The target was an amidohydrolase-related domain-containing protein from bacteria.

Target sequence: MYSFLEQLNPEHVEAIAALVFMEMLESGFASVGEFHYLHHQQGGQPYENIAETSSRIIAAAKQTGIGLTHLPVFYMQGGLSGEQLSKGQLRFGNNTEQYFRLLEQIENEIQRAPEDYMLGMAPHSLRAVSPEALKEILDSRQLGPVHIHISEQQKEVEDIQNKYGKRPVNG

Starting minibinder sequence: NRKRLLKLLILFAIMLAFMGQGPGSDYSFSDLMNDPDFIDSFDNGDDSFDFENDNIRISANENDDGSLVTEVELPDGAPVQIIAR

Computed backbone of the complex, before any changes:
């Protein structure tokens, strides 16, 4: 039975990430960029530390000495029309307020890390992030990186053009 | 030991993707691990990896600049991307 993933906790995430980062270093890589979406507990409840799993990735990078660009993914809606998140999306779903609080907490931790660590913003797509929320993100960060996960399906591009009358932003 | 790193990255990305998947999804980690096409691809992978079925897309490929990009995408929007430089 492959249900053991349900028993994995943030300490396991940290240990496994550290193993992977060490293998990256041993293979000649110096840094890792991680689009991070694993925010909440099973069922979608935030951890007591809202940045729990982000902190574990940062800790693994510190333990190994690999450089880190941490890119928390913003996912707020289930589709272009503002559909609610499905149950399968609750573990990575946030509203705008939750996302900015998450970023603030991660930024505080990264300020105490090696100076080459970076925090960016990663709205998932124009399907998953409303135009208004995307504007808030772009207005809030003038110097930080912003990455949008590019849609690989032509239908998603066409749906965005039909709903908003403009092409999606390419990252 | 690039082959070992590739397999570890794929497994790590799959782990993160399915840990982020909530209950009630029709496609599970067990479904992937029992898929003979995935097993054949994973066992025989070398410097790159590309796997796709109706329920998941997984890739690990080196770009021209030497970076190694690992991606997992489930159709319900559980994206994982890890970039080694």
């Amino acid at each position: 039975m492959y249900s053991f993933l349900e028993q994995l906790n943030p300490e396991h995430v940290e240990a496994i990430a550290a193993l992977v980062f060490m293998e990256m270093l041993e293979s000649g890589f110096a840094s890792v960029g991680e689009f991070h979406y694993l925010h909440h507990q099973q069922g979608g409840q935030p951890y007591e530390n809202i940045a729990e799993t982000s902190s574990r990735i940062i800790a693994a990078a510190k333990q190994t000495g690999i450089g880190l660009t941490h890119l928390p993914v913003f996912y707020m809606q289930g589709g272009l029309s503002g559909e609610q998140l499905s149950k399968g999306q609750l573990r990575f779903g946030n509203n705008t307020e939750q996302y900015f609080r998450l970023l603030e907490q991660i930024e505080n931790e990264i300020q105490r890390a090696p100076e080459d660590y970076m925090l960016g913003m990663a709205p998932h797509s124009l399907r998953a992030v409303s135009p208004e929320a995307l504007k808030e993100i772009l207005d809030s960060r003038q110097l930080g990186p912003v990455h949008i996960h590019i849609s690989e399906q032509q239908k998603e591009v066409e749906d965005i053009q039909n709903k908003y009358g403009k092409r999606p932003v390419n990252g | 030991n690039r082959k070992r790193l590739l397999k570890l990255l794929i497994l790590f990305a799959i782990m993160l993707a399915f840990m982020g998947q909530g209950p009630g999804s029709d496609y599970s980690f067990s479904d992937l691990m029992n898929d003979p096409d995935f097993i054949d691809s994973f066992d025989n992978g070398d410097d790159s990896f590309d796997f796709e079925n109706d329920n998941i897309r997984i890739s690990a490929n080196e770009n021209d600049d030497g970076s190694l990009v690992t991606e997992v995408e489930l159709p319900d929007g559980a994206p994982v991307q890890i970039i080694a430089r």

All structures and binding effects described here were computed, and however plausible, none was measured.

## Variant 1: V80A and R85I

The starting design was the first template, the best design so far against which a variant was compared. In its fourth strand, V80 grazed target Y37, and R85 made backbone hydrogen bonds with target A30 and S31. Computed binding was essentially unchanged, and the template was kept. A80 still grazed Y37, while I85 only brushed target F29, A30 and S31, suggesting that the hydrogen bonds at this strand end were dispensable.

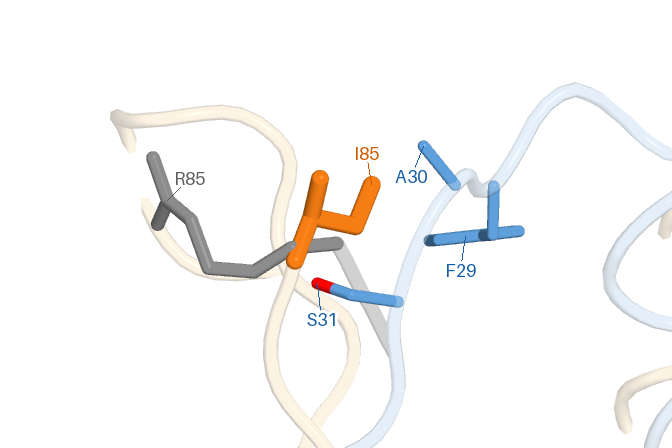
R85I beside target F29, A30 and S31, with the old side chain in gray, the new one in orange and target residues in blue. These views use one predicted model apiece and draw its polar contacts as dashes; the text counts only contacts that most of the models share.

## Variant 2: M15K and A17T

In the binder's first helix, M15 packed against target L8 and I16, whereas A17 had no consistent target contact. The modelled interaction became much weaker, and both mutations were discarded. K15 lost the methionine's packing and only skimmed target L5, and T17 stayed off the target. A charge on this nonpolar patch was probably costly, although the β-branched threonine may also have strained the helix.

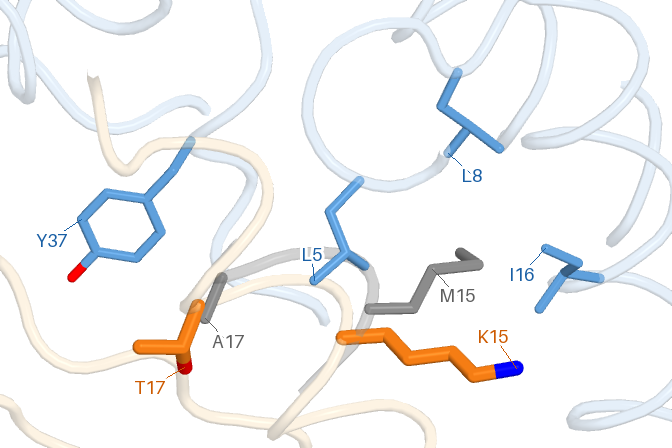
M15K and A17T with target L5, L8, I16 and Y37.

## Variant 3: F12H and A17G

Binder F12, in the first helix, lay against target I16, A17 and V20, while binder A17 made no lasting contact. Computed binding went down, so the template stood. H12 reached the same residues and G17 reached none, leaving the loss unexplained by contacts alone. The more polar ring may have suited this hydrophobic surface poorly, or glycine may have loosened the helix.

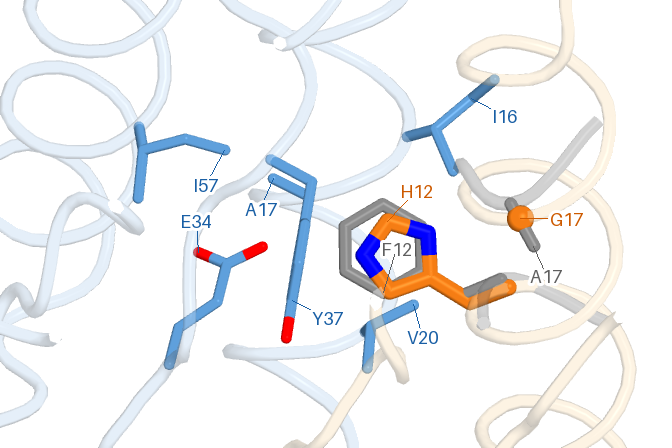
F12H and A17G with target I16, A17, V20, E34, Y37 and I57.

## Variant 4: L9K and I82T

L9, in the first helix, packed against target V20 and M24. I82, in the fourth strand, lightly touched target M24, V32, G33 and E34. With this pair, computed binding fell sharply, and neither mutation was retained. The complex could not be placed with confidence, so no new contacts could be assigned. Both mutations put polar groups near target M24, plausibly disrupting a hydrophobic region shared by the binder's helix and strand.

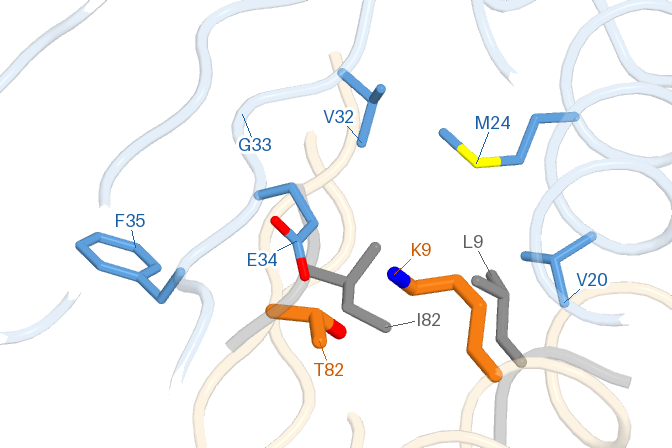
I82T and L9K with target V20, M24, V32, G33, E34 and F35.

## Variant 5: L5Y and F18M

Within the first helix, binder L5 rested on target E23, M24 and F29, and F18 just reached target L5. The modelled interaction was about as strong as before, and the template remained. Y5 exchanged M24 for target S27, and M18 packed against target L5. Binder R2 lost its packing on target F29, as did binder A84 on M24. The gains and losses may have offset each other.

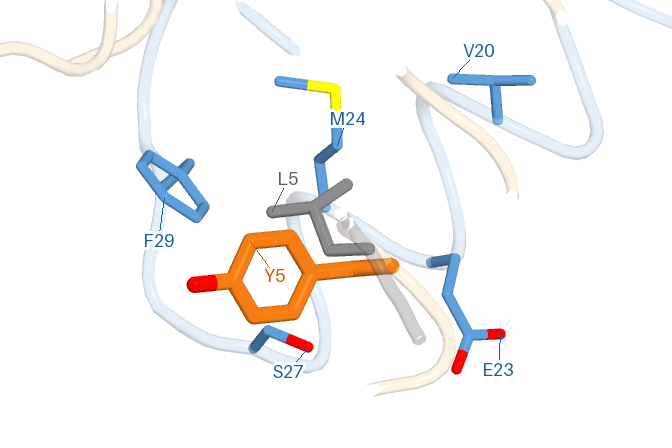
L5Y with target V20, E23, M24, S27 and F29.

## Variant 6: G20I and G77V

G20, late in the first helix, lay loosely against target L38, G88, R91 and F92. G77, in the fourth strand, grazed F92. Replacing both weakened the modelled interaction, and the variant was dropped. I20 packed against target Y37, L38 and F92, while V77 only brushed G88 and F92. Binder A78 gained target Y75, but binder L9 lost target V20. The branched side chains may have shifted the helix or restricted a backbone that needed glycine.

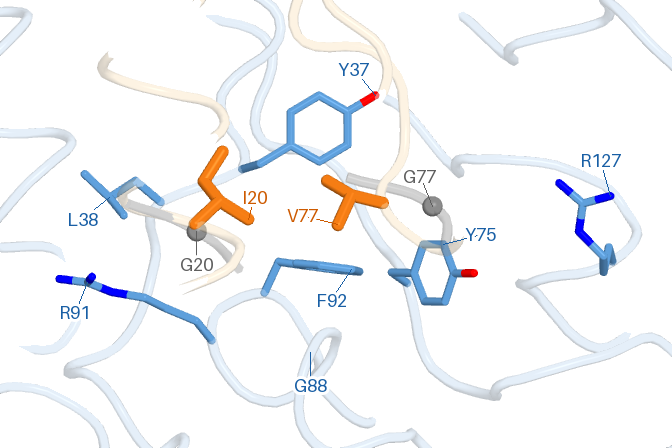
G20I and G77V with target Y37, L38, Y75, G88, R91, F92 and R127.

## Variant 7: V80M and I83N

In the fourth strand, V80 made glancing contact with target Y37, and I83 paired with target G33 through a backbone hydrogen bond. Computed binding held level, leaving the template in place. M80 packed against Y37, N83 kept the bond to G33, and binder P79 gained target H149. Strand pairing uses main-chain atoms, which probably explained the tolerance for a polar side chain at position 83.

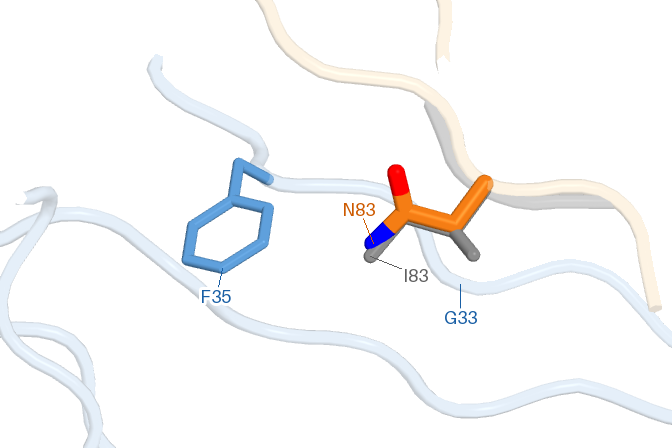
I83N with target G33 and F35.

## Variant 8: Q21Y and I83L

Q21, at the end of the first helix, skimmed target G88, and binder I83 was hydrogen-bonded to the backbone of target G33. No clear change in computed binding followed, and the mutations were set aside. Y21 packed against G88, L83 kept its bond and added packing on target G33 and F35, and binder A78 reached target Y75. Binder L9 and A84, however, lost target V20 and M24, respectively, perhaps cancelling these gains.

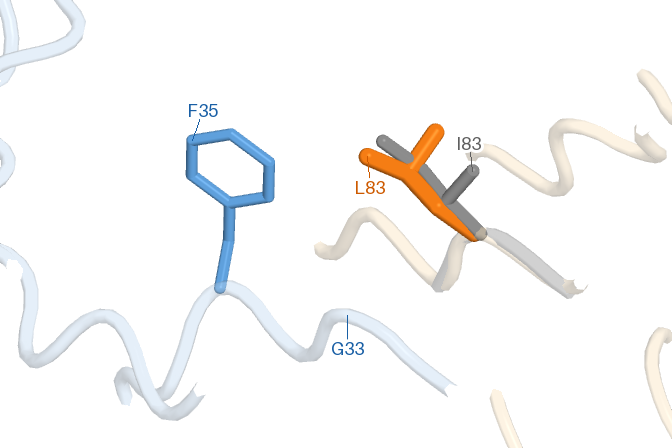
I83L with target G33 and F35.

## Variant 9: F18W and G77W

F18 in the first helix and G77 in the fourth strand made only marginal contact with target L5 and F92, respectively. The tryptophans gave a weaker modelled interaction and were not kept. Each packed against its former neighbor, while binder A78 gained target Y75 and H124, and binder P79 gained H149. As in variant 6, replacing G77 coincided with binder L9 losing target V20. Bulk here may have displaced the binder, though neither variant isolated that position.

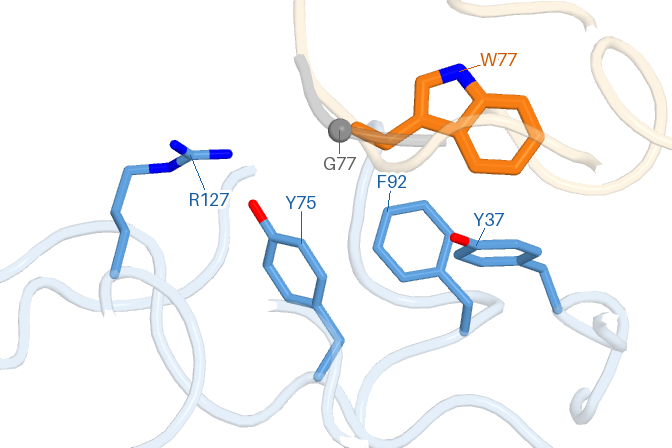
G77W with target Y37, Y75, F92 and R127.

## Variant 10: P23E and S30D

P23, in the loop after the first helix, grazed target K87, and binder S30, in the second helix, packed against target Y2. Computed binding went up, and this variant became the template. Binder E23 formed a backbone hydrogen bond with target G88, while D30 had no stable contact. Farther away, binder P79 and Q81 packed against target H149, with Q81 also hydrogen-bonding to it. Removing proline frees a backbone NH and may have relaxed the loop, but the two mutations' effects could not be separated.

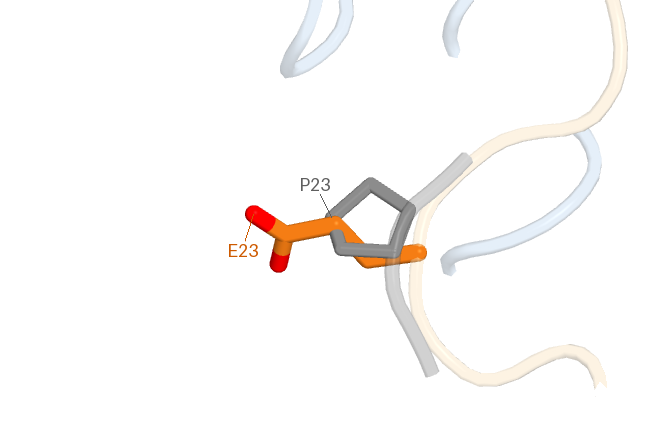
P23E, with no target residue close enough to be drawn.

## Variant 11: A78V and P79E

In the template's fourth strand, A78 packed against target Y37, and P79 against target H124 and H149. The modelled interaction grew stronger, so both mutations were carried forward. V78 packed against target F92, and E79 kept H149 while making a backbone hydrogen bond to Y37. Binder G77 gained backbone hydrogen bonds to Y37 and H124, and binder D76 packed against target Q89. Valine favors strands and proline cannot donate a backbone hydrogen bond, so the pair probably let this segment settle better against the target.

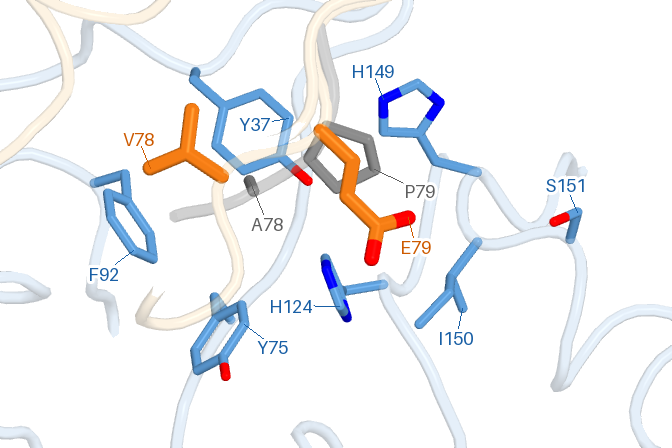
P79E and A78V with target Y37, Y75, F92, H124, H149, I150 and S151.

## Variant 12: G20A and D76N

G20 in the first helix lightly touched target L38, R91 and F92. D76, in the loop before the fourth strand, packed against target Q89 and made a backbone hydrogen bond to it. Computed binding rose, making this the new template. A20 packed against target Y37. N76 kept the bond to Q89, hydrogen-bonded to the backbone of target G88 and packed against F92. Binder V78 gained Y37, although binder G77 lost its bond to it. Alanine may have steadied the helix without isoleucine's bulk, and asparagine offered a hydrogen-bond donor that aspartate lacked. Either could have contributed.

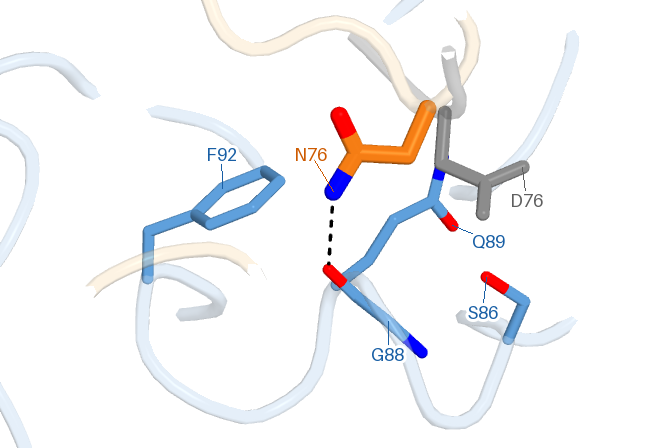
D76N with target S86, G88, Q89 and F92.

## Variant 13: L5I and Q21A

In the first helix, binder L5 contacted target E23, M24 and F29, and Q21 brushed target K87 and G88. The strength of the modelled interaction hardly moved, and the template was retained. I5 kept leucine's partners and added target S27, while A21 still grazed G88. Target V20 passed from binder L9 to binder L8, V78 lost target Y37, and Q81 lost its hydrogen bond to target H149. Position 5 appeared to accept several large, mostly nonpolar shapes.

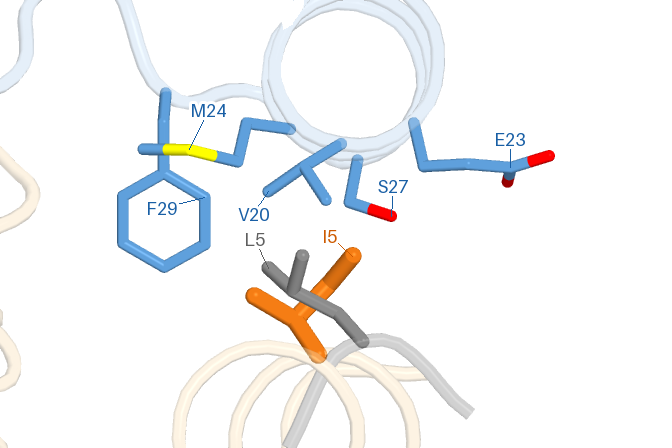
L5I with target V20, E23, M24, S27 and F29.

## Variant 14: L9I and F12L

Along the first helix, L9 lay against target V20 and M24, and F12 against target I16, A17 and V20. Computed binding stayed about the same, and neither mutation was adopted. I9 lost V20 and L12 lost I16, while binder A84 gained M24. Binder E79 lost a hydrogen bond to target H149 but also escaped the like charge of target E152. Set beside variants 3 and 4, this suggested that hydrophobicity mattered more here than exact shape.

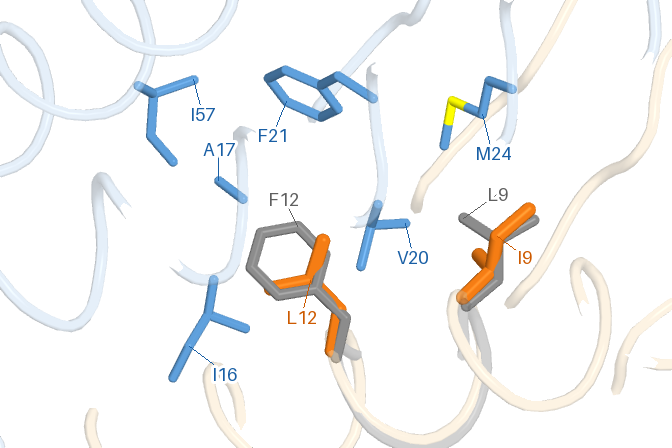
F12L and L9I with target I16, A17, V20, F21, M24 and I57.

## Variant 15: N1D and E23Q

The binder's terminal N1 grazed target S27, and its loop residue E23 now only skimmed target K87. These mutations left the modelled interaction neither stronger nor weaker, and the template stayed. D1 sat near the like-charged target E23, Q23 hydrogen-bonded to target E6, and binder E79 gained a hydrogen bond to target S151. Repulsion may have offset the new bonds, or these peripheral residues may have mattered little.

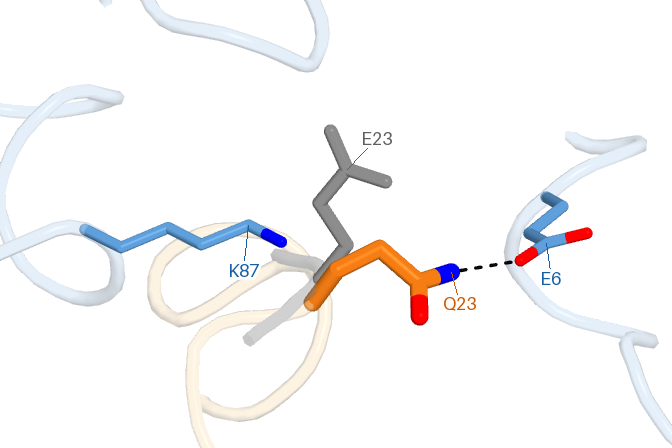
E23Q with target E6 and K87.

## Variant 16: D30S and V78I

D30, in the second helix, just reached target S3, and V78, in the fourth strand, packed against target Y37 and F92. Computed binding was comparable to that of the template, which was kept. S30 made no consistent contact, and I78 retained both aromatic partners. Binder A20 gained target L38, while binder E79 lost its packing on target H149 and, along with binder E73, moved away from target E152. Aspartate at position 30 thus seemed inessential, and either β-branched residue suited position 78.

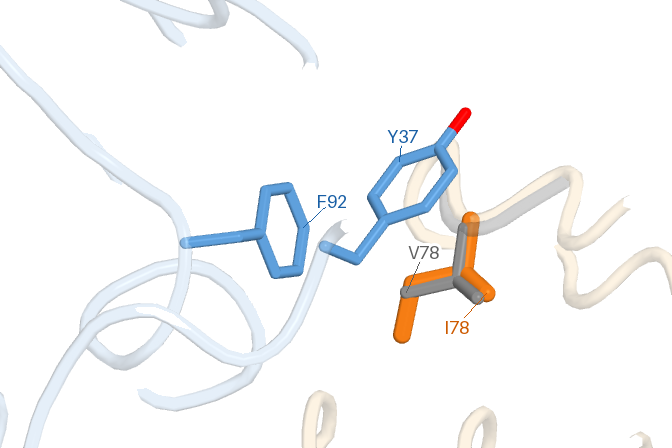
V78I with target Y37 and F92.

## Variant 17: E79W and R85L

In the fourth strand, E79 made a backbone hydrogen bond to target Y37, packed against and hydrogen-bonded to target H149, and lay near target E152. R85 paired with the backbone of target A30 and S31. The modelled interaction showed no real change, and the variant was not taken forward. Both new residues kept the backbone bonds. W79 still packed against H149, without the hydrogen bond or the charge repulsion, while binder N76 lost its packing on target F92 and V78 on Y37. An available backbone NH probably mattered more at position 79 than glutamate itself.

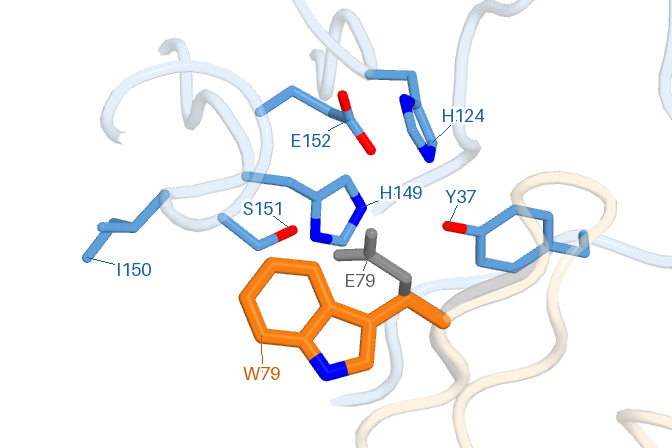
E79W with target Y37, H124, H149, I150, S151 and E152.

## Final design and target preferences

Variant 12 was the best overall, carrying G20A, P23E, S30D, D76N, A78V and P79E. Its modelled interaction was much stronger than that of the starting design, and its interface was predicted with confidence.

Final sequence: NRKRLLKLLILFAIMLAFMAQGEGSDYSFDDLMNDPDFIDSFDNGDDSFDFENDNIRISANENDDGSLVTEVELPNGVEVQIIAR

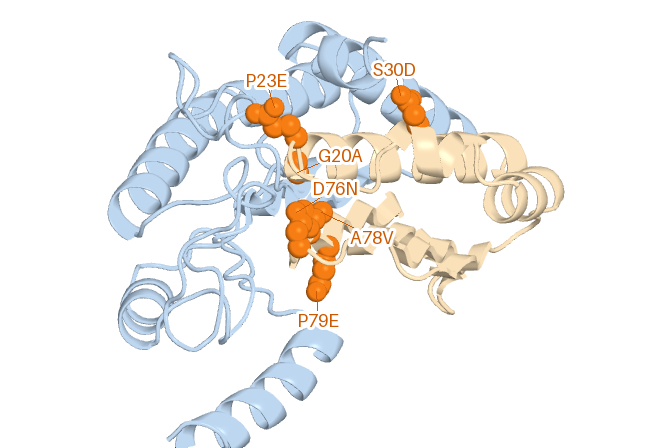
The whole final complex, with the target in pale blue, the binder in pale orange and side chains that differ from the start as orange spheres.

The predictions favored a hydrophobic face on the binder's first helix, with L5, L9, F12, M15 and M19 covering target L5, L8, V13, I16, A17, V20, M24 and F29. Binder R4 added a salt bridge to target E23. Nonpolar exchanges at positions 5, 9 and 12 were tolerated.

They also favored a strand whose backbone paired with target A30, S31, G33 and F35 through binder positions 81, 83 and 85, with considerable side-chain freedom at 83 and 85. Near target Y37, G88, Q89, F92 and H149, the preferred binder had a small alanine at 20, asparagine at 76, glycine at 77 and a β-branched hydrophobic residue at 78, with no proline at 23 or 79.

Changes to avoid, judging from computed binding, were charged or polar residues at binder positions 9, 12, 15 and 82, bulk at 20 and 77, and replacement of binder A17 by glycine or threonine. Because mutations came in pairs, these individual assignments remained inferences. Added contacts alone did not reliably strengthen the modelled interaction, whereas every improvement came with new hydrogen bonds involving the backbone.